Q: The target is a DUF3606 domain-containing protein from Burkholderiales.

Target sequence: MTQPRPGSEPSSRPALIDPYDEGDMRHWAEKLSVTVEQLREAVAQAGPRPEQVGEYLLRMRADDHRVP

Starting minibinder: SPPGMSPARRQRYHDVLMVVALRALRRNRGLVRRAGVDEDDFFSALLDAIQEALRIAAERGLSLREAIRLFRRRAEELRRAVAAQ

Co-folded model of the target and the binder:
Amino acid sequence: MTQPRPGSEPSSRPALIDPYDEGDMRHWAEKLSVTVEQLREAVAQAGPRPEQVGEYLLRMRADDHRVP
Amino acid sequence: SPPGMSPARRQRYHDVLMVVALRALRRNRGLVRRAGVDEDDFFSALLDAIQEALRIAAERGLSLREAIRLFRRRAEELRRAVAAQ
Repeated sequence: MTQPRPGSEPSSRPALIDPYDEGDMRHWAEKLSVTVEQLREAVAQAGPRPEQVGEYLLRMRADDHRVP
Repeated sequence: SPPGMSPARRQRYHDVLMVVALRALRRNRGLVRRAGVDEDDFFSALLDAIQEALRIAAERGLSLREAIRLFRRRAEELRRAVAAQ
């Protein structure tokens, strides 16, 4: 239960969306209130930064009267 | 169980709160940078605040206006915490 030693840390950037991690994709899809499929497209188009993804998703819904 | 929120209504509240969150991030970008705080971490905290506001709105039957007010209070707390760094 103790923390690992310094230098054994596997990740240092938890704020980016990892499109290859199914659990991470579900996590972010919930936080952004979209489906995983919608999130995958958004990451492909806008990159893995949550701000850019959020902005992209809003732009697509606001500018487009297409069926959701 | 408490009254829920339909998926459509929850999506609508979320989209409005997302607009507010993105504006808050833009307005505070300089502050966040000066404080040495990662902008993605700050935005992630704003997203958590959105989800908390939605949870409370579903539990208590809050209007959209009340959900926005709740989110803004949390966002202001986050801004103050960054400013104190």

A: All structures and binding changes here are computed predictions, not laboratory measurements.

Q: What does L22D do to binding?

A: It weakens predicted binding sharply. Leu22, on the binder's first helix, rests against the target's Glu51 and Glu55, and with aspartate there no reliable binding pose emerges. The likely cause is that a short, negative side chain gives up the packing and repels both glutamates.

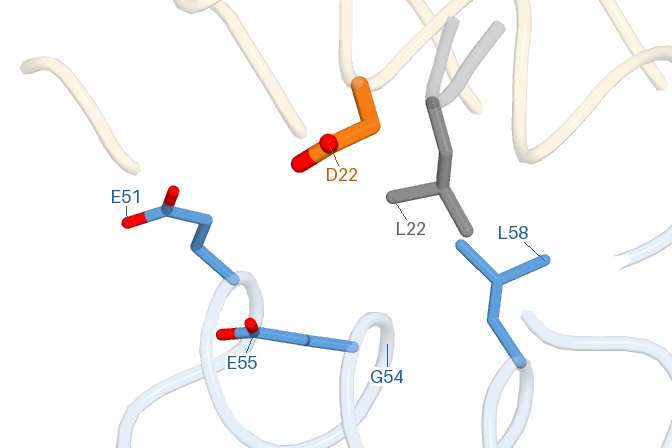
L22D beside target Glu51, Glu55 and Leu58, with the old side chain gray, the new one orange and target residues blue. Dashes in these pictures mark polar contacts in a single prediction; the description keeps to bonds found in a majority of the models.

Q: Would Q11Y/Q51R leave the binder worse at holding the target, or better?

A: Worse, by prediction. Binder Gln51 hydrogen-bonds to the backbone of target Lys31, whereas arginine only grazes Glu30 and Lys31. Binder Gln11 brushes target Ser33 and Arg61, and tyrosine finds no lasting partner. The lost hydrogen bond may be responsible, but the substitutions are not separated.

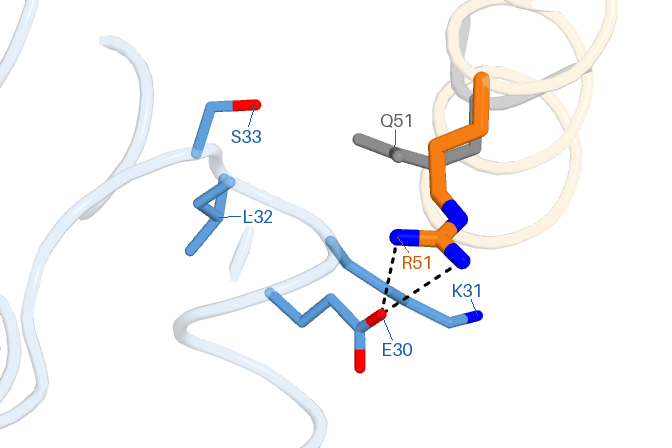
Q51R near target Glu30, Lys31 and Ser33.

Q: How does L22F/D38E/S44R affect affinity?

A: Predicted affinity decreases. Binder Phe22 adds contacts with target Gly54 and Leu58, while binder Glu38 loses aspartate's faint touch on target Arg13. Binder Arg44 trades serine's hydrogen bond to target Lys31 for one to the Pro14 backbone, and leans on Trp28. The pose shifts, so binder Asp15 and Leu47 lose their packing against target Leu58 and Lys31, respectively. The new contacts apparently fail to repay that disruption.

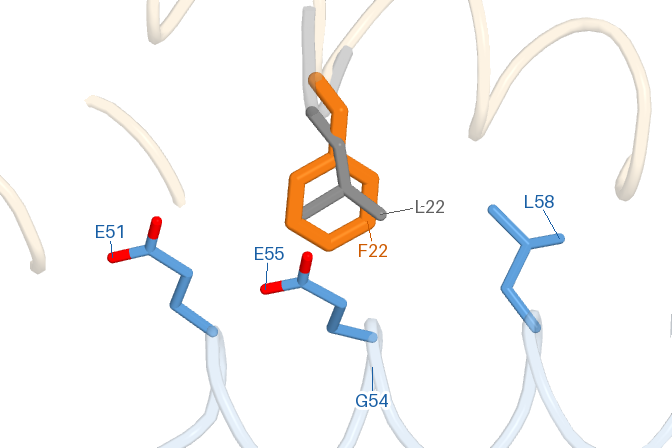
L22F among target Glu51, Gly54, Glu55 and Leu58.

Q: Does S44W cost us anything?

A: Yes, a great deal of predicted binding is lost. Ser44, on the binder's second helix, hydrogen-bonds to target Lys31, and the tryptophan design has no dependable pose. A bulky indole probably cannot fit where the small hydroxyl sits.

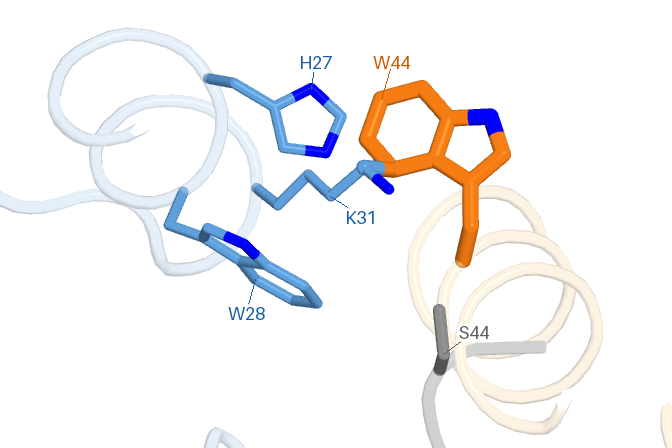
S44W beside target His27, Trp28 and Lys31.

Q: Compared with the running best, still the starting design, does R9E/H14N/L25V improve binding?

A: Yes, predicted binding improves, and this becomes the running best. Binder His14 simply lies against target Ser33, while asparagine keeps that contact and adds a hydrogen bond. Binder Val25 meets target Glu51 as leucine does, and binder position 9 has no steady partner either way. Binder Asp40 also settles against target Arg49 and Pro50, though near the like-charged Glu51. The new hydrogen bond may help, but no single substitution can take the credit.

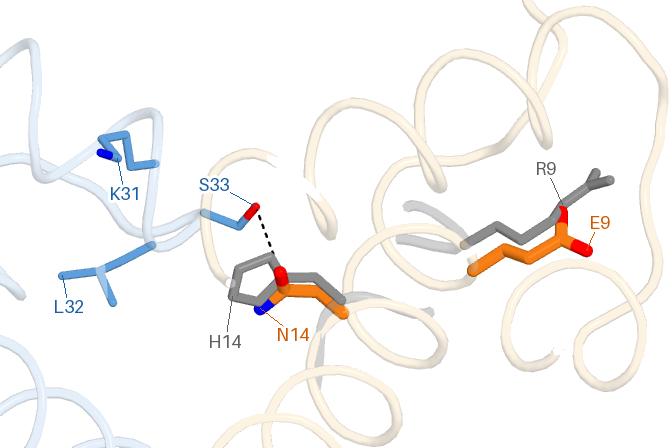
H14N and R9E, with target Lys31, Leu32 and Ser33.

Q: Does adding F43K/S44Y raise, lower or preserve binding?

A: It lowers predicted binding greatly. Binder Phe43 lies against target Pro50 and Glu51, and binder Ser44 fits against target Trp28 while hydrogen-bonding to Lys31. With both replaced, no convincing complex forms. Loss of the aromatic surface and crowding at position 44 could each contribute.

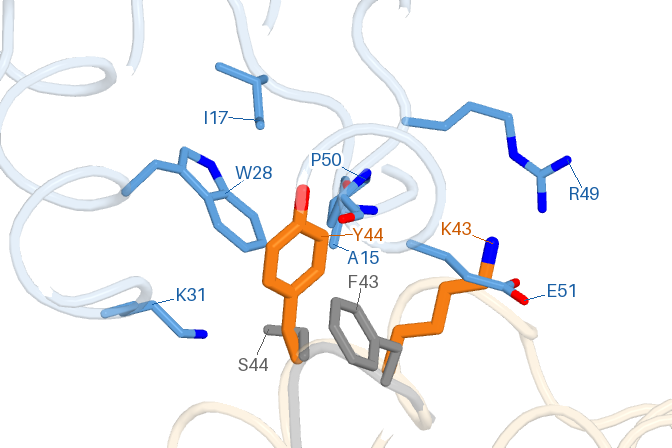
F43K/S44Y laid onto the earlier pose, near target Trp28, Lys31, Pro50 and Glu51.

Q: What does V19L/D40V do to binding?

A: Nothing notable; predicted binding holds steady, and neither substitution is kept. Binder Leu19 has less contact with target Leu58 than valine does. Binder Val40 gives up a salt bridge to target Arg49, but removes a charge close to Glu51 and nestles against Ala15, Trp28 and Pro50. These gains and losses may cancel.

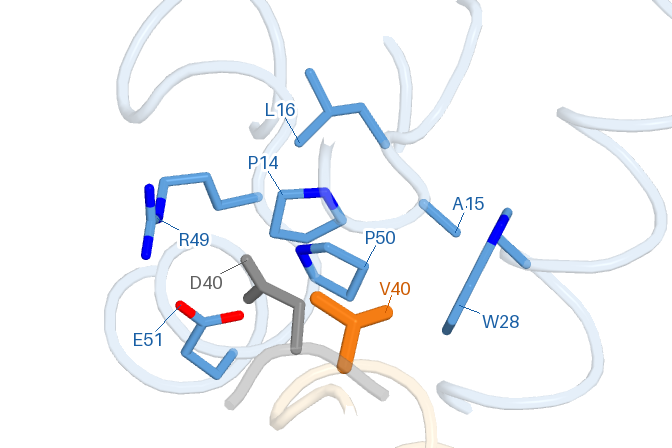
D40V among target Ala15, Trp28, Arg49, Pro50 and Glu51.

Q: With D41E/L47F, would this binder be worse at binding the target, or better?

A: Far worse, as modelled. Binder Leu47 sits against target Trp28, Lys31 and Leu32, and phenylalanine loses Trp28. Binder position 41 only skims the target loop around Pro14 and Ala15 with either acid. A poor fit of the flat ring is a plausible cause, though this pair cannot establish it.

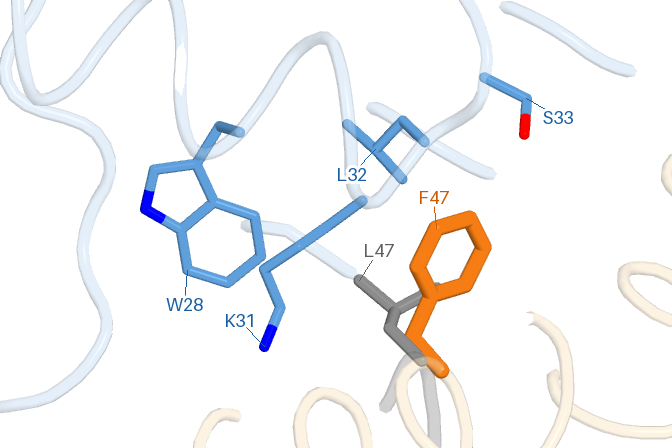
L47F beside target Trp28, Lys31 and Leu32.

Q: What is the effect of N14S/V20S on affinity?

A: Predicted affinity increases, and both substitutions join the running best. Binder Ser14 keeps the hydrogen bond to target Ser33 without asparagine's packing, and binder position 20 has no stable target contact before or after. The contacts do not explain this gain.

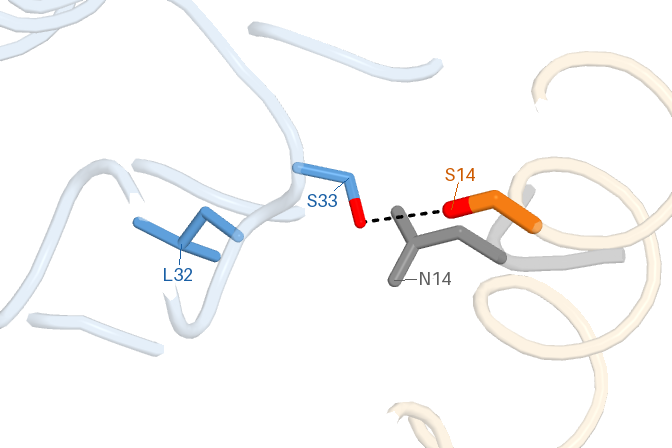
N14S next to target Leu32 and Ser33.

Q: Does L47I cost us any binding?

A: Yes, predicted binding drops. Binder Ile47 still reaches target Lys31 and Leu32 but loses Trp28, and binder Ser44 loses its backbone hydrogen bond to target Lys31. Isoleucine is the same size as leucine but branches closer to the backbone, which suggests that shape matters here as well as hydrophobicity.

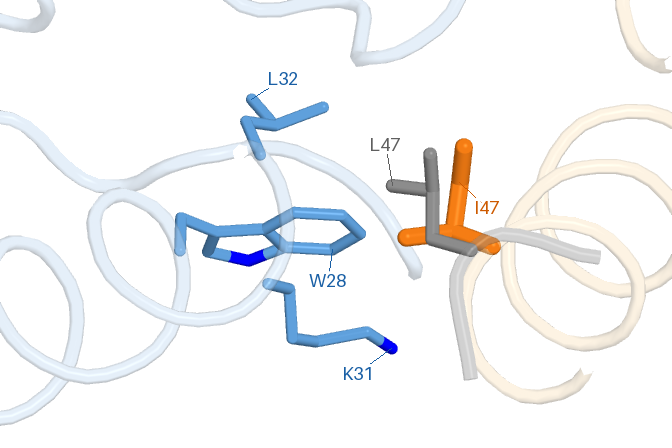
L47I with target Trp28, Lys31 and Leu32.

Q: Does F43R improve on the running best?

A: No, predicted binding declines steeply. Binder Phe43 covers target Pro50 and Glu51, and arginine leaves the design without a trustworthy pose. A positive charge might seem suited to a glutamate, but this result, like the earlier design containing lysine, suggests that the spot needs nonpolar packing.

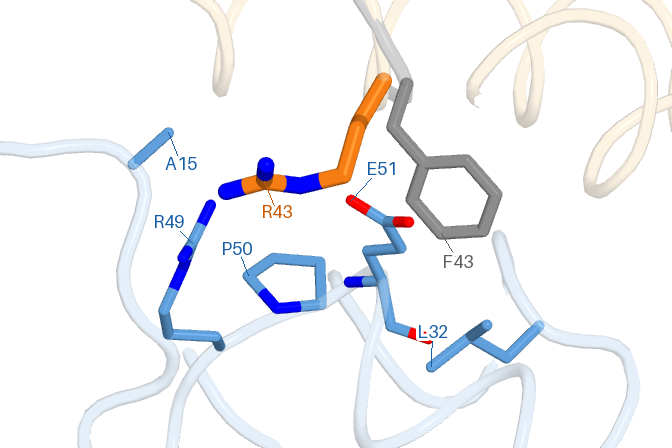
F43R laid onto the earlier pose, near target Arg49, Pro50 and Glu51.

Q: Does Q11S/V25L/G36W raise, lower or preserve binding?

A: It lowers predicted binding. In the running best, binder Gln11 leans on target Arg61, which the shorter serine hardly reaches. Binder Leu25 retains contact with target Glu51, and binder position 36 stays without a steady partner. Binder Met18 gains a contact with target Gly54. The weakened Arg61 contact may matter, as may replacing a flexible loop glycine.

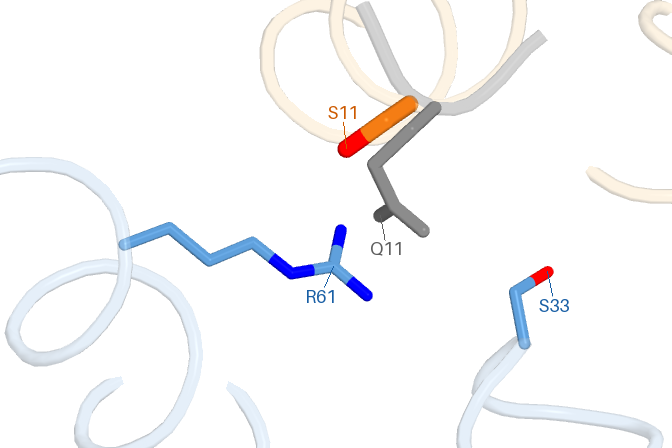
Q11S near target Ser33 and Arg61.

Q: What does D41A do to binding?

A: It strengthens predicted binding and is carried forward. Binder Asp41 scarcely reaches target Ala15, whereas alanine sits against target Pro10. The binder's loop joins in: Val37 also meets target Pro10, while Asp38 makes a backbone-to-backbone hydrogen bond with target Ser11 and touches Ser12. A small nonpolar side chain seems to let this target loop lie against the binder.

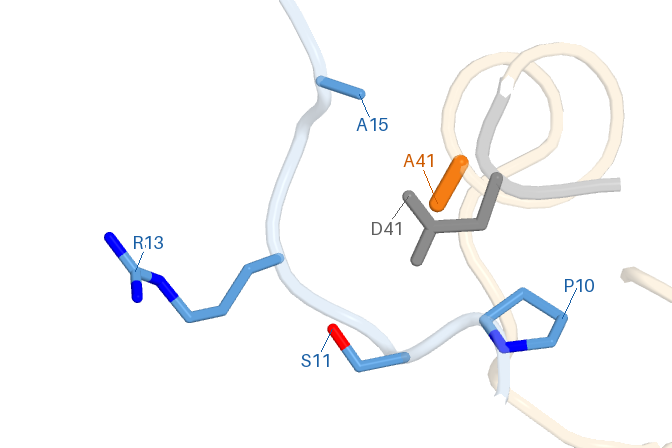
D41A beside target Pro10, Ser11, Arg13 and Ala15.

Q: Would the R29M/L54D design be worse at engaging the target, or better?

A: Much worse, by prediction, with no reliable pose. Binder Arg29 forms a salt bridge with target Glu51 that methionine cannot make. Binder Leu54 only brushes target Ser33, but aspartate there could destabilize the binder's own helix. Either substitution, or both, may be responsible.

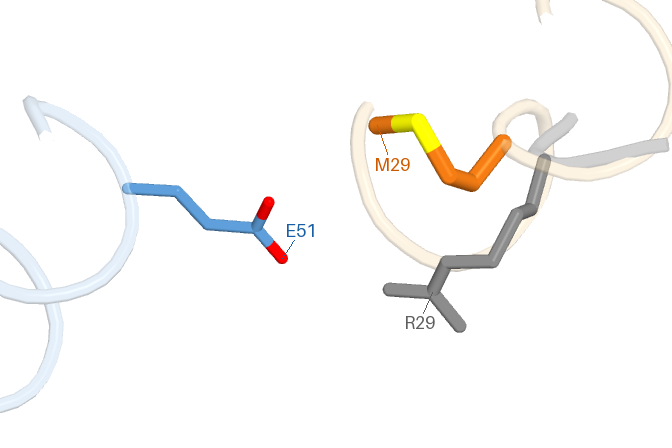
R29M laid onto the earlier pose, beside target Glu51.

Q: How does L22Y/L47I/Q51W affect affinity?

A: Predicted affinity falls sharply, and no credible complex emerges. In the running best, binder Leu22 spans target Glu51, Glu55 and Leu58, binder Leu47 meets target Trp28, Lys31 and Leu32, and binder Gln51 hydrogen-bonds to the target's Lys31 backbone and Ser33. L47I is already unfavorable alone, and two large rings may add crowding.

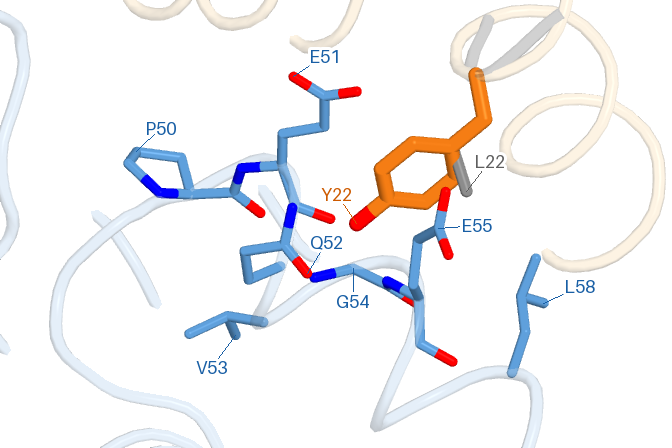
L22Y laid onto the earlier pose, among target Glu51, Gly54, Glu55 and Leu58.

Q: Does S44D raise, lower or preserve binding?

A: It lowers predicted binding greatly. Binder Asp44 forms a salt bridge with target Lys31, but in a different pose, without serine's fit against target Trp28 or its backbone hydrogen bond to Lys31. Together with the arginine, tryptophan and tyrosine designs, this suggests that the position needs a small, uncharged side chain.

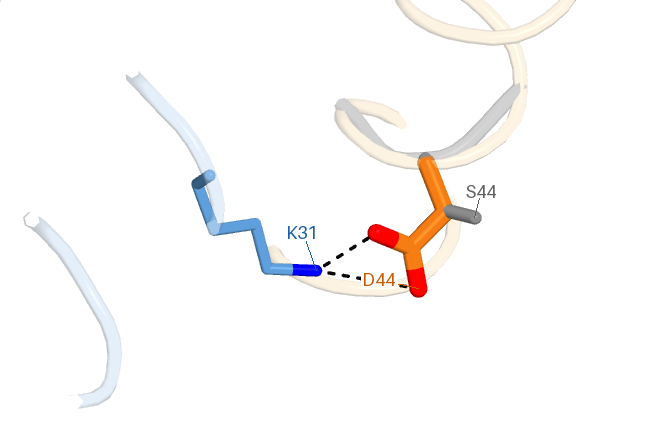
S44D beside target Lys31, with the old binder laid onto the new pose.

Q: Which design is best overall?

A: The one carrying R9E/H14S/V20S/L25V/D41A. It is predicted to bind far better than the start, with a confidently modelled interface.

Final sequence: SPPGMSPAERQRYSDVLMVSALRAVRRNRGLVRRAGVDEDAFFSALLDAIQEALRIAAERGLSLREAIRLFRRRAEELRRAVAAQ

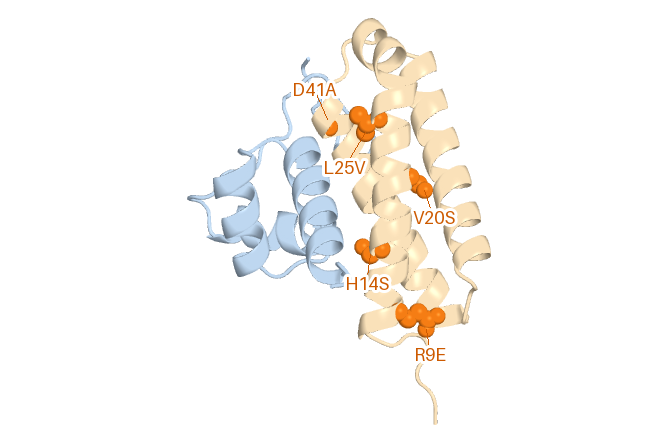
The whole final complex, with the target pale blue, the binder pale orange and side chains that differ from the start as orange spheres.

Q: What does this target want from a binder?

A: The predictions favor a closely fitted nonpolar center. On the binder's first helix, Met18, Val19 and Leu22 gather around target Leu58. On the second, aromatic Phe43 covers target Pro50 and Glu51, while Leu47 and the small, hydrogen-bonding Ser44 fit against target Trp28 and Lys31.

Polar contacts surround that center. Binder Asp15, Arg26, Arg29 and Asp48 pair with target Arg61, Glu55, Glu51 and Lys31, respectively, and binder Glu39 and Asp40 with target Arg49, though none of these bridges is tested alone and position 40 appears to tolerate valine. Binder Ser14 and Gln51 hydrogen-bond to target Ser33. Alanine is favored at binder position 41, where it meets the target's Pro10 loop.

The predictions disfavor an acid at binder position 22, positive charge at 43, bulk or charge at 44, and isoleucine at 47. Aromatic rings at 22 or 47 and larger residues at 51 also look unfavorable, although they appear only alongside other substitutions.